# Design review: a nanobody against a Cenarchaeum HIT domain protein

The surface this nanobody covers, on a HIT domain-containing protein from an unclassified Cenarchaeum, is made mostly of loops, bordered by a stretch of helix and a few strand residues. It mixes aliphatic and aromatic side chains with some acidic ones.

Target sequence: MSCIFCRIVSGEVPSKKISENDNALAFMDAFPLTRGHLIIIPKKHRKRLQDMVTAEVSDVFELAAKLISRTDALSGSTLLAIHNGPYAGQEIPHVHVHLVPRYGNDGAGPIHGMFKKTTSSEKDTARIFERLRD

Starting nanobody sequence: QVQLVESGGGLVRTGGSLRLSCAASGSSLKYSMVKWYRQAPGLQREWIATIIFYGRTEYASSVEGRFTGSRENEETVYLYLNNLEPEDTAVYYCEVLLYYAEESYWGQGTQVTVSS

Predicted complex (target, then binder):
């Protein structure tokens, strides 16, 4: 397996482990965006969030909730993000949750500052609603 | 053992362009951070660009808008130098940090000389 995260789970590639449960592993990002940037991954190779089984989703977000208490203690706030798919910026095709401690002077913005706004008609919005609803 | 070779330097007139290469052997650059530096004679090494495997690229203000980093394959990272000026004359180095490597790797440098 050529997946770098799978190799970290197996121990073939070393990592600075932070926490672990049955289906998930948390470790320090090797190229952190801010001090204390953590990565949480499912242990099984799941490419997209929707490919995970319920137990894996539960275990990943259980670690996230636990570790956000620690990253909040560092910085006061934490950005939680998942890049799901290549157009969202997923460069490693293995689900990973970023926990990025946010500091008052870190120069980064919220999700609303990341995009140029799009406009859509009421008709297009209604069509999209019908495609997405239960 | 990872070995890096920079190449693509040379003599060029003011306003010219060059493409520098940072090529690895013994490892892939797929999961890497590549930094470019330059050093003119008698001066400190100056950071000029960072190219992260996420596709994120940062530039020093002295080269922004003129230099472009690119990842075109898993063995080589490029730095395109455009609109070169005599002040860009230096030896150019790449530094590679592999994801979870404890140490960085350096090449021997490639000379860029910009004439009037």
């Amino acid at each position: 397996m050529s997946c770098i995260f799978c190799r970290i789970v197996s121990g073939e590639v070393p990592s600075k482990k932070i926490s672990e449960n049955d289906n998930a592993l948390a470790f320090m990002d090797a190229f952190p965006l801010t001090r204390g940037h953590l990565i949480i991954i499912p242990k099984k190779h799941r490419k997209r969030l929707q490919d995970m089984v319920t137990a894996e989703v539960s275990d990943v977000f259980e670690l996230a909730a636990k570790l956000i208490s620690r990253t909040d203690a560092l910085s006061g706030s934490t950005l939680l993000a998942i890049h799901n798919g290549p157009y969202a910026g997923q460069e490693i095709p293995h689900v990973h949750v970023h926990l990025v401690p946010r500091y008052g002077n870190d120069g980064a913005g919220p999700i609303h500052g990341m995009f140029k706004k799009t406009t859509s008609s009421e008709k297009d919005t209604a069509r999209i609603f019908e495609r997405l609803r239960d | 053992q990872v070995q890096l070779v920079e190449s693509g330097g040379g003599l060029v007139r003011t306003g010219g362009s060059l493409r520098l290469s940072c090529a690895a052997s013994g490892s892939s650059l797929k999961y890497s951070m590549v930094k470019w530096y330059r050093q003119a004679p008698g001066l400190q090494r100056e950071w000029i660009a960072t190219i992260i495997f996420y596709g994120r690229t940062e530039y020093a203000s002295s080269v922004e808008g003129r230099f472009t980093g690119s990842r075109e394959n898993e063995e080589t990272v490029y730095l395109y130098l455009n609109n070169l000026e005599p002040e860009d004359t230096a030896v150019y180095y790449c530094e590679v940090l592999l994801y979870y490597a404890e140490e960085s790797y350096w090449g021997q440098g490639t000379q860029v000389t910009v004439s009037s």

Numbering runs sequentially along each chain and follows no antibody scheme. Nothing here is measured in an experiment: structures and binding effects alike are computed.

In the starting model, the binder's Met33, Phe53, Leu97 and Tyr99 gather around target Phe31, while binder Tyr100 lies against target Ile8, Val13, Ser15, Phe27 and Ala30. Binder Tyr31 reaches target Ile4 and Ile92, and binder Tyr54 meets target Glu91. Each trial is built on, and compared with, the best design so far, called the template.

## CDR2 and CDR3 at the target's loops

Trial 1 makes Tyr54→Lys in the binder's CDR2, and predicted binding is worse than that of the template. The tyrosine rests against target Glu91, whereas the lysine variant has no reliable placement on the target. A positive charge near a glutamate is plausible chemistry, but nothing here shows a salt bridge forming. The starting design remains the template.

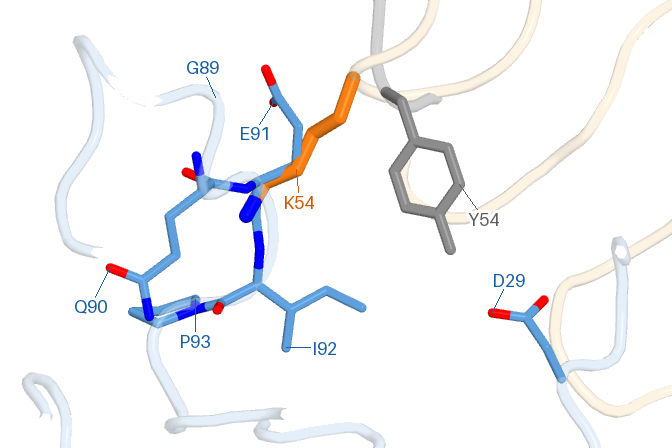
Tyr54→Lys, laid onto the earlier design's pose near target Gln90, Glu91 and Ile92, with the old side chain gray, the new one orange and target residues blue. These views use one predicted model apiece and draw its polar contacts as dashes; the description keeps to bonds found in a majority of the models.

Trial 2 makes Leu97→Arg in CDR3, and the modelled variant appears to be a far stronger binder. Both side chains lie against target Phe31, so the visible changes are elsewhere. Binder Tyr99 now hydrogen-bonds to target Asp29 and fits against both Asp29 and Ile92, while binder Tyr54 leaves Glu91. Arginine's long aliphatic stem may preserve the contact with the ring while letting CDR3 settle more favorably. Arg97 is carried forward.

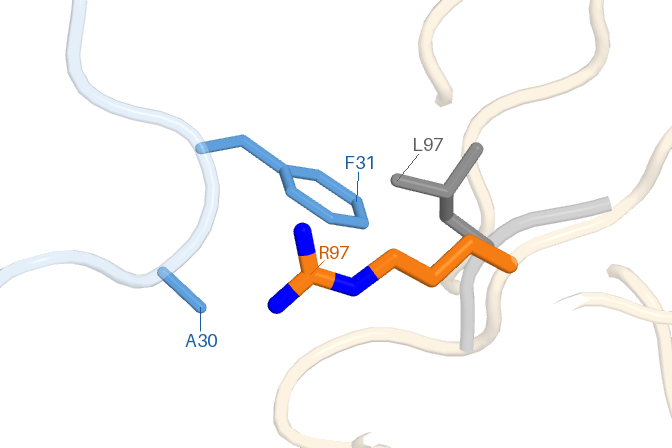
Leu97→Arg beside target Ala30 and Phe31.

## CDR1 and nearby positions

In trial 3, under Ser32→Met in CDR1, the interface is expected to become much weaker. The serine only grazes target Phe31, and with methionine the complex cannot be modelled with any certainty. A longer side chain might crowd the binder residues already surrounding that ring. The template keeps its serine.

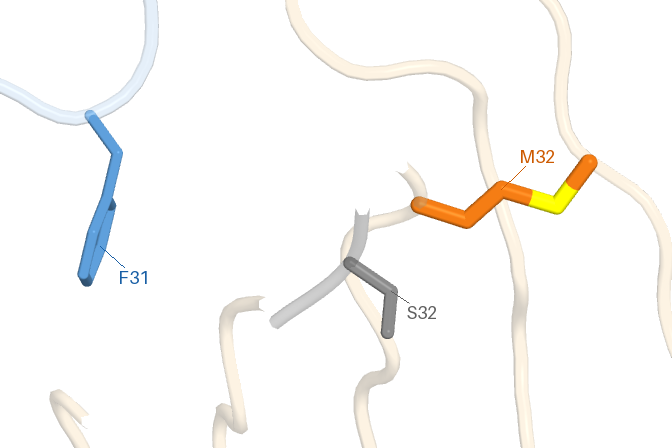
Ser32→Met beside target Phe31.

Trial 4 combines Tyr31→Leu with Ser32→Asn, and the prediction flags a possible large loss of affinity. In the template, binder Tyr31 hydrogen-bonds to the backbone of target Glu91 and leans on Ile92, while binder Ser32 sits at the edge of target Phe31. The double variant finds no dependable pose, and this trial alone cannot divide the loss between the replacements. Neither is kept.

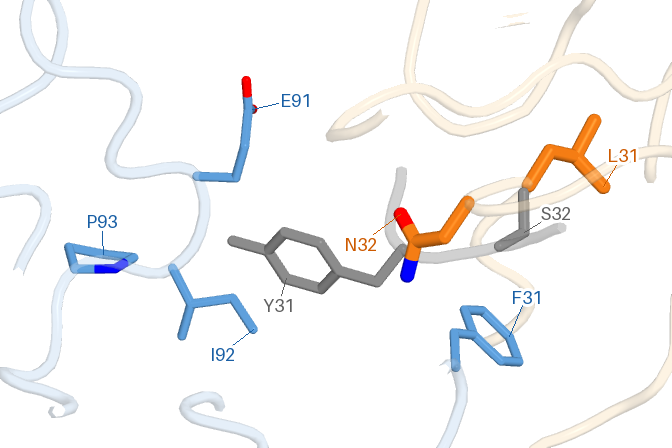
Tyr31→Leu and Ser32→Asn, laid onto the earlier design's pose near target Phe31, Glu91, Ile92 and Pro93.

Trial 5 combines Val34→Thr in CDR1 with Thr57→Glu in CDR2, and by the model's account the pair likely enhances binding. Neither position holds a steady contact with the target before or after, although binder Tyr100 gains one with target Ile4. Both replacements add polarity and may act indirectly through the seating of the loops, but the contacts do not establish how, or which one matters. Both enter the template.

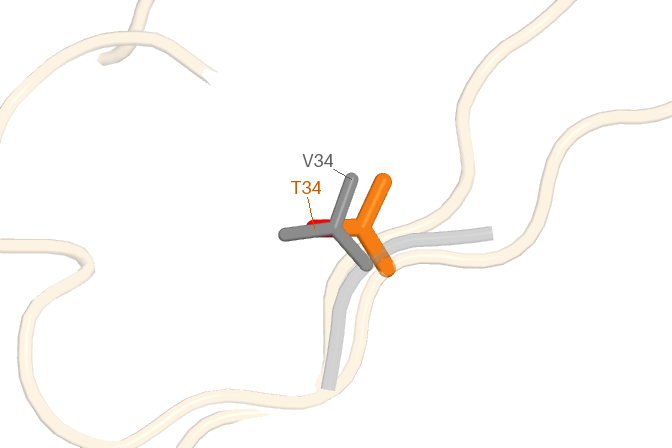
Val34→Thr, with no target residue near enough to be drawn.

Trial 6 makes Met33→Trp in CDR1, after which computed binding is far worse than the template's. The methionine lies against target Phe31, and the tryptophan variant has no well-defined binding mode. A flexible thioether chain can mould itself to an aromatic ring, and the rigid indole is probably too bulky for the same space. Met33 stays.

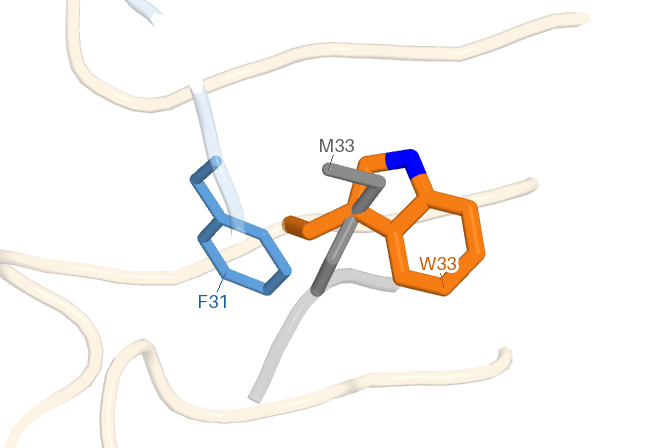
Met33→Trp beside target Phe31.

Trial 7 makes Tyr31→Phe, and in the modelled complex this variant seems a weaker binder. The ring still meets target Ile92, but the hydrogen bond to the Glu91 backbone disappears with the hydroxyl. Binder Tyr99 and Tyr100 also lose touch with target Ile4. The cost may therefore reflect a shift in CDR3 packing as well as the missing bond. The template is unchanged.

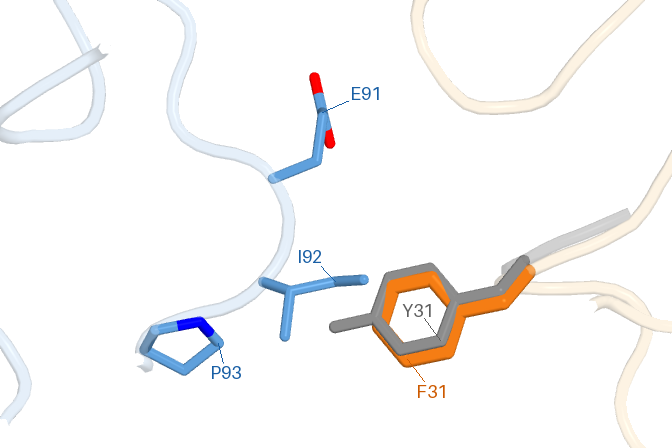
Tyr31→Phe near target Glu91, Ile92 and Pro93.

## CDR3 and CDR1 between the target's helix and loops

In trial 8, under Tyr100→Asn in CDR3, the interface is predicted to become far weaker. The tyrosine spans target Ile4, Ile8, Ser15, Phe27, Asp29 and Ala30, and hydrogen-bonds to the backbone at Met28 and Ala30. Asparagine trades all of this for contact with target Val13 and a bond to the Pro14 backbone, while binder Arg97 picks up a bond to the backbone of target Ala30. A small amide apparently cannot fill this broad, largely nonpolar site. Tyr100 is retained.

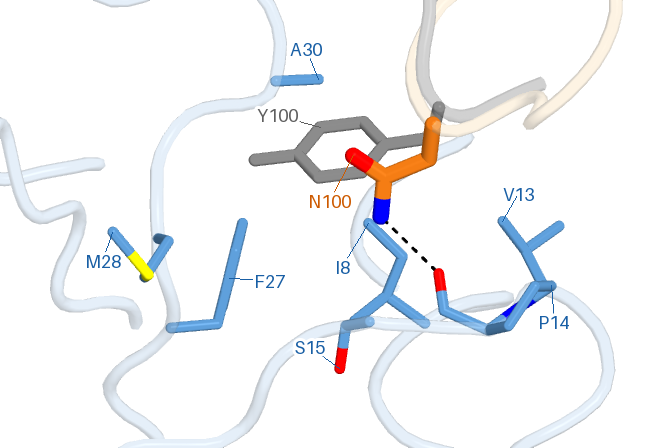
Tyr100→Asn among target Ile8, Val13, Pro14, Ser15, Phe27, Met28 and Ala30.

Trial 9 makes Ser32→Lys, and the computation points to a possible steep drop in affinity. The serine's glancing contact with target Phe31 gives way to a complex with no trustworthy arrangement. Since neutral methionine and charged lysine both fare badly here, length is a likelier cause than charge. The replacement is dropped.

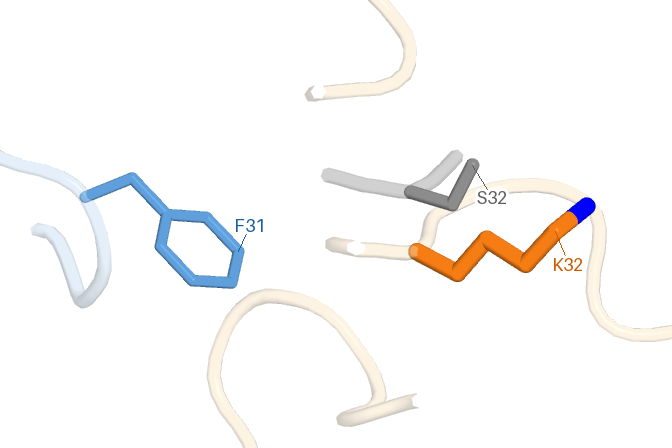
Ser32→Lys beside target Phe31.

Trial 10 makes Tyr31→Leu alone, which the model suggests has little or no effect on binding. Leucine keeps the contact with target Ile92 and gives up the bond to the Glu91 backbone. Elsewhere, binder Tyr99 loses target Ile4, and binder Arg56 gains a hydrogen bond to the backbone of target Leu33.

The Glu91 bond thus seems dispensable. Leucine may fare better than phenylalanine because of the new Arg56 bond, or because Tyr100 stays against Ile4. The result also casts suspicion on Ser32→Asn in trial 4, although that trial uses an earlier template. With no gain predicted, Tyr31 stays.

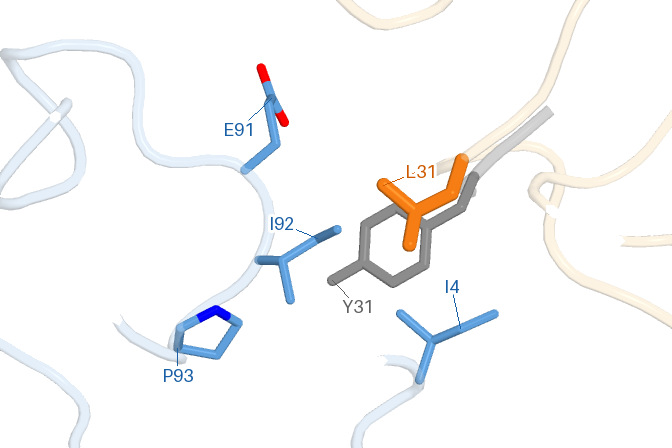
Tyr31→Leu near target Ile4, Glu91, Ile92 and Pro93.

## CDR3 along target Asp29 to Phe31

Trial 11 makes Arg97→Val, and predicted binding is much poorer than that of the template. In this template the arginine only brushes target Ala30 and Phe31, whereas valine makes fuller contact with Phe31. These contacts do not explain the loss. Arginine may contribute through its charge or through the shape of CDR3, and it remains in place.

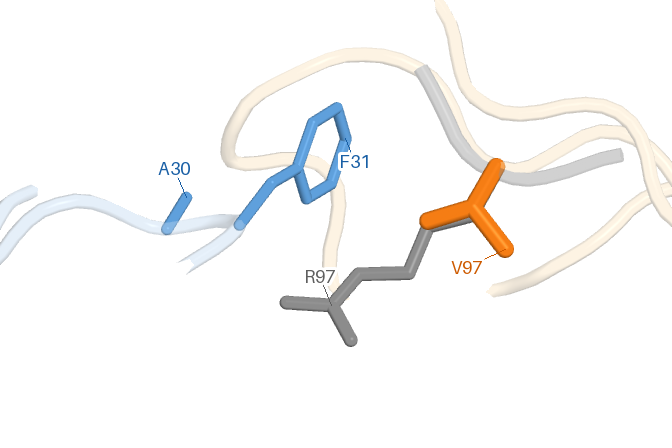
Arg97→Val beside target Ala30 and Phe31.

Trial 12 makes Tyr99→Phe, giving what appears in the model to be a far weaker binder. The ring still sits among target Ile4, Phe5, Ala30, Phe31 and Ile92, but it neither touches nor hydrogen-bonds to Asp29. Binder Arg56 gains contact with target Leu33, and binder Arg97 bonds to the backbone of target Ala30, without making up the difference. Because only a hydroxyl is removed, its bond to Asp29 is the likely source of tyrosine's advantage. Tyr99 is kept.

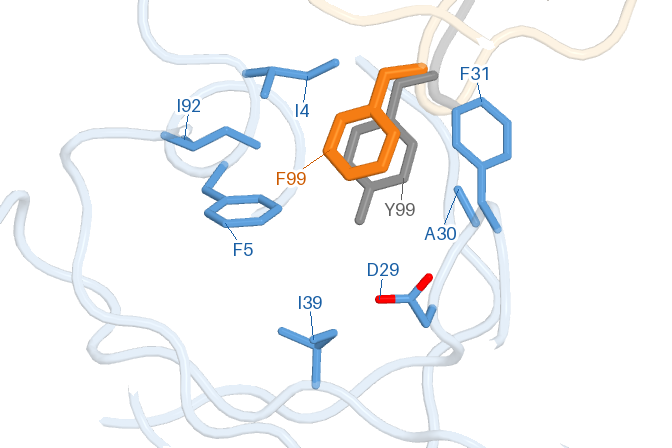
Tyr99→Phe among target Ile4, Phe5, Asp29, Ala30, Phe31, Ile39 and Ile92.

In trial 13, under Arg97→Leu, a return to the starting residue, the interface is expected to weaken sharply. Arginine's light touch on target Ala30 and Phe31 is exchanged for a variant that cannot be placed reliably. Together with trials 2 and 11, this suggests that arginine supplies something a purely hydrophobic side chain does not, however modest its direct contacts look. The template keeps Arg97.

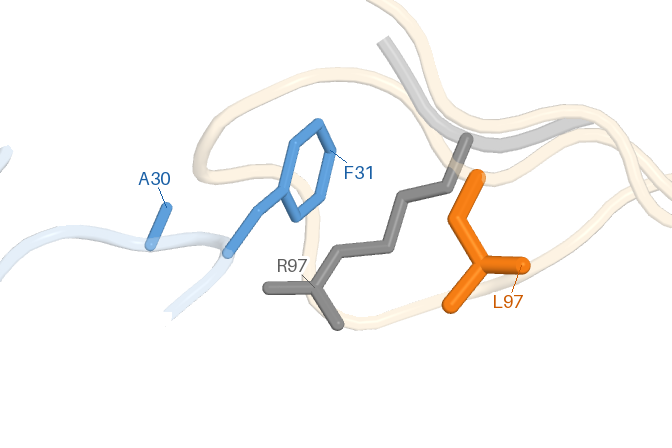
Arg97→Leu beside target Ala30 and Phe31.

## The CDRs around target Phe31, Glu91 and Ile92

Trial 14 makes Tyr54→Asp in CDR2, and the prediction signals a possible gain in affinity. In the current template the tyrosine lies against target Phe31 and Leu33 and bonds to the Phe31 backbone. Aspartate gives these up and only skims target Glu91. Binder Arg56 takes over the patch, contacting target Leu33 and hydrogen-bonding to the backbone at Phe31 and Pro32.

A short, acidic residue may leave room for that arginine and help orient it toward the backbone carbonyls. This reading would also fit the poorer result for the long, positive lysine in trial 1. Asp54 joins the template.

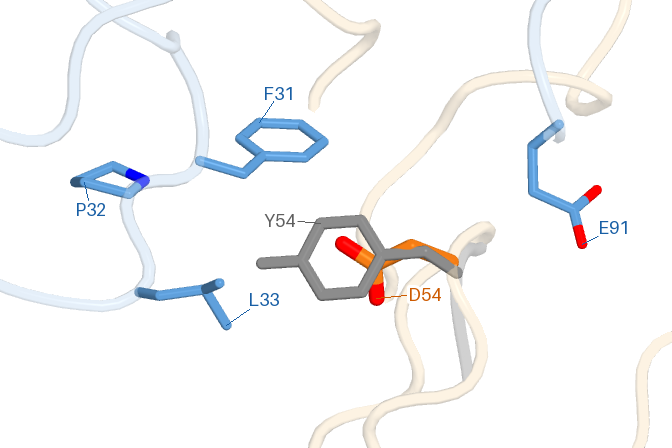
Tyr54→Asp near target Phe31, Pro32, Leu33 and Glu91.

Trial 15 repeats Tyr99→Phe on the new template, where the model indicates that it likely diminishes binding. Again the nonpolar contacts survive, while the contact and hydrogen bond with target Asp29 vanish. Binder Arg56 adds a contact with target Phe31. The penalty is milder than in trial 12, but its appearance in both backgrounds supports a role for the hydroxyl. Tyr99 stays.

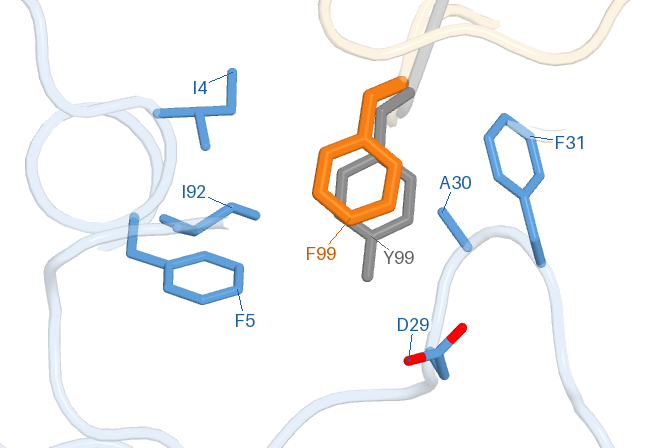
Tyr99→Phe among target Ile4, Phe5, Asp29, Ala30, Phe31 and Ile92.

Trial 16 combines Tyr31→Trp with Ser32→Asp, and computed binding falls far below the template's. Tryptophan reaches target Ile4 as well as Ile92 but lacks the bond to the Glu91 backbone. Aspartate, like serine, hardly meets target Phe31, and binder Tyr100 loses its bond to the backbone of target Ala30. Added bulk or charge in CDR1 may disturb CDR3, though neither replacement is tested alone. Both are set aside.

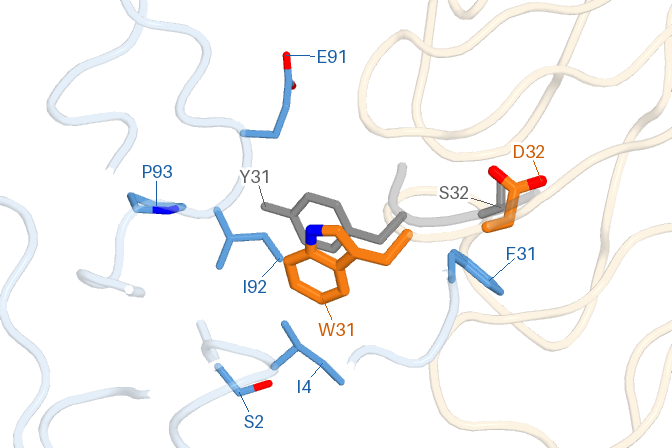
Tyr31→Trp and Ser32→Asp near target Ser2, Ile4, Phe31, Glu91, Ile92 and Pro93.

## The whole interface

The best design is the template from trial 14, which carries Val34→Thr, Tyr54→Asp, Thr57→Glu and Leu97→Arg. It is predicted to bind far better than the starting nanobody, and its modelled interface is well defined.

Final nanobody sequence: QVQLVESGGGLVRTGGSLRLSCAASGSSLKYSMTKWYRQAPGLQREWIATIIFDGREEYASSVEGRFTGSRENEETVYLYLNNLEPEDTAVYYCEVRLYYAEESYWGQGTQVTVSS

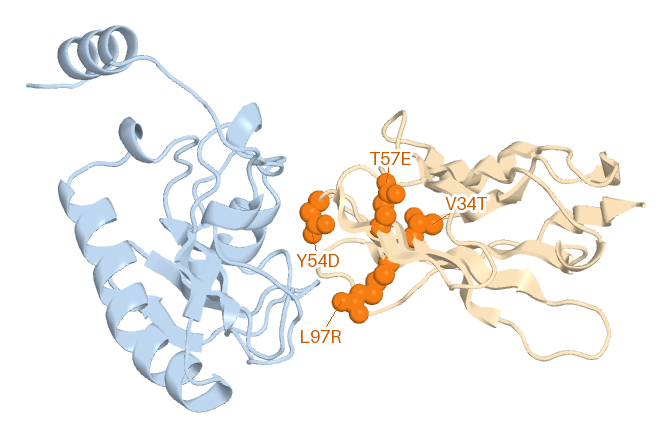
The whole final complex, with the target pale blue, the binder pale orange and the side chains that differ from the start shown as orange spheres.

The predictions favor a binder anchored by tyrosines at positions 99 and 100, each combining aromatic packing with hydrogen bonding. Tyr99 fits among target Ile4, Phe5, Phe31 and Ile92 while bonding to Asp29. Tyr100 covers the patch around target Ile8 and Phe27 and bonds to the backbone at Met28 and Ala30. Target Phe31 is enclosed by binder Met33, Ile52, Phe53, Arg97 and Tyr99, with arginine strongly preferred at 97 for reasons the contacts leave open.

Around that core, the predictions favor a short, acidic residue at binder position 54, with Arg56 free to reach the target backbone at Phe31 and Pro32. Binder position 31 accepts tyrosine or leucine against target Ile92, position 32 does best as a small serine, and Thr34 and Glu57 are supported only as a pair. The changes the predictions disfavor in the binder are phenylalanine at 31, long side chains at 32, tryptophan at 33, lysine at 54, leucine or valine at 97, loss of the hydroxyl at 99, and a small polar residue in place of the ring at 100.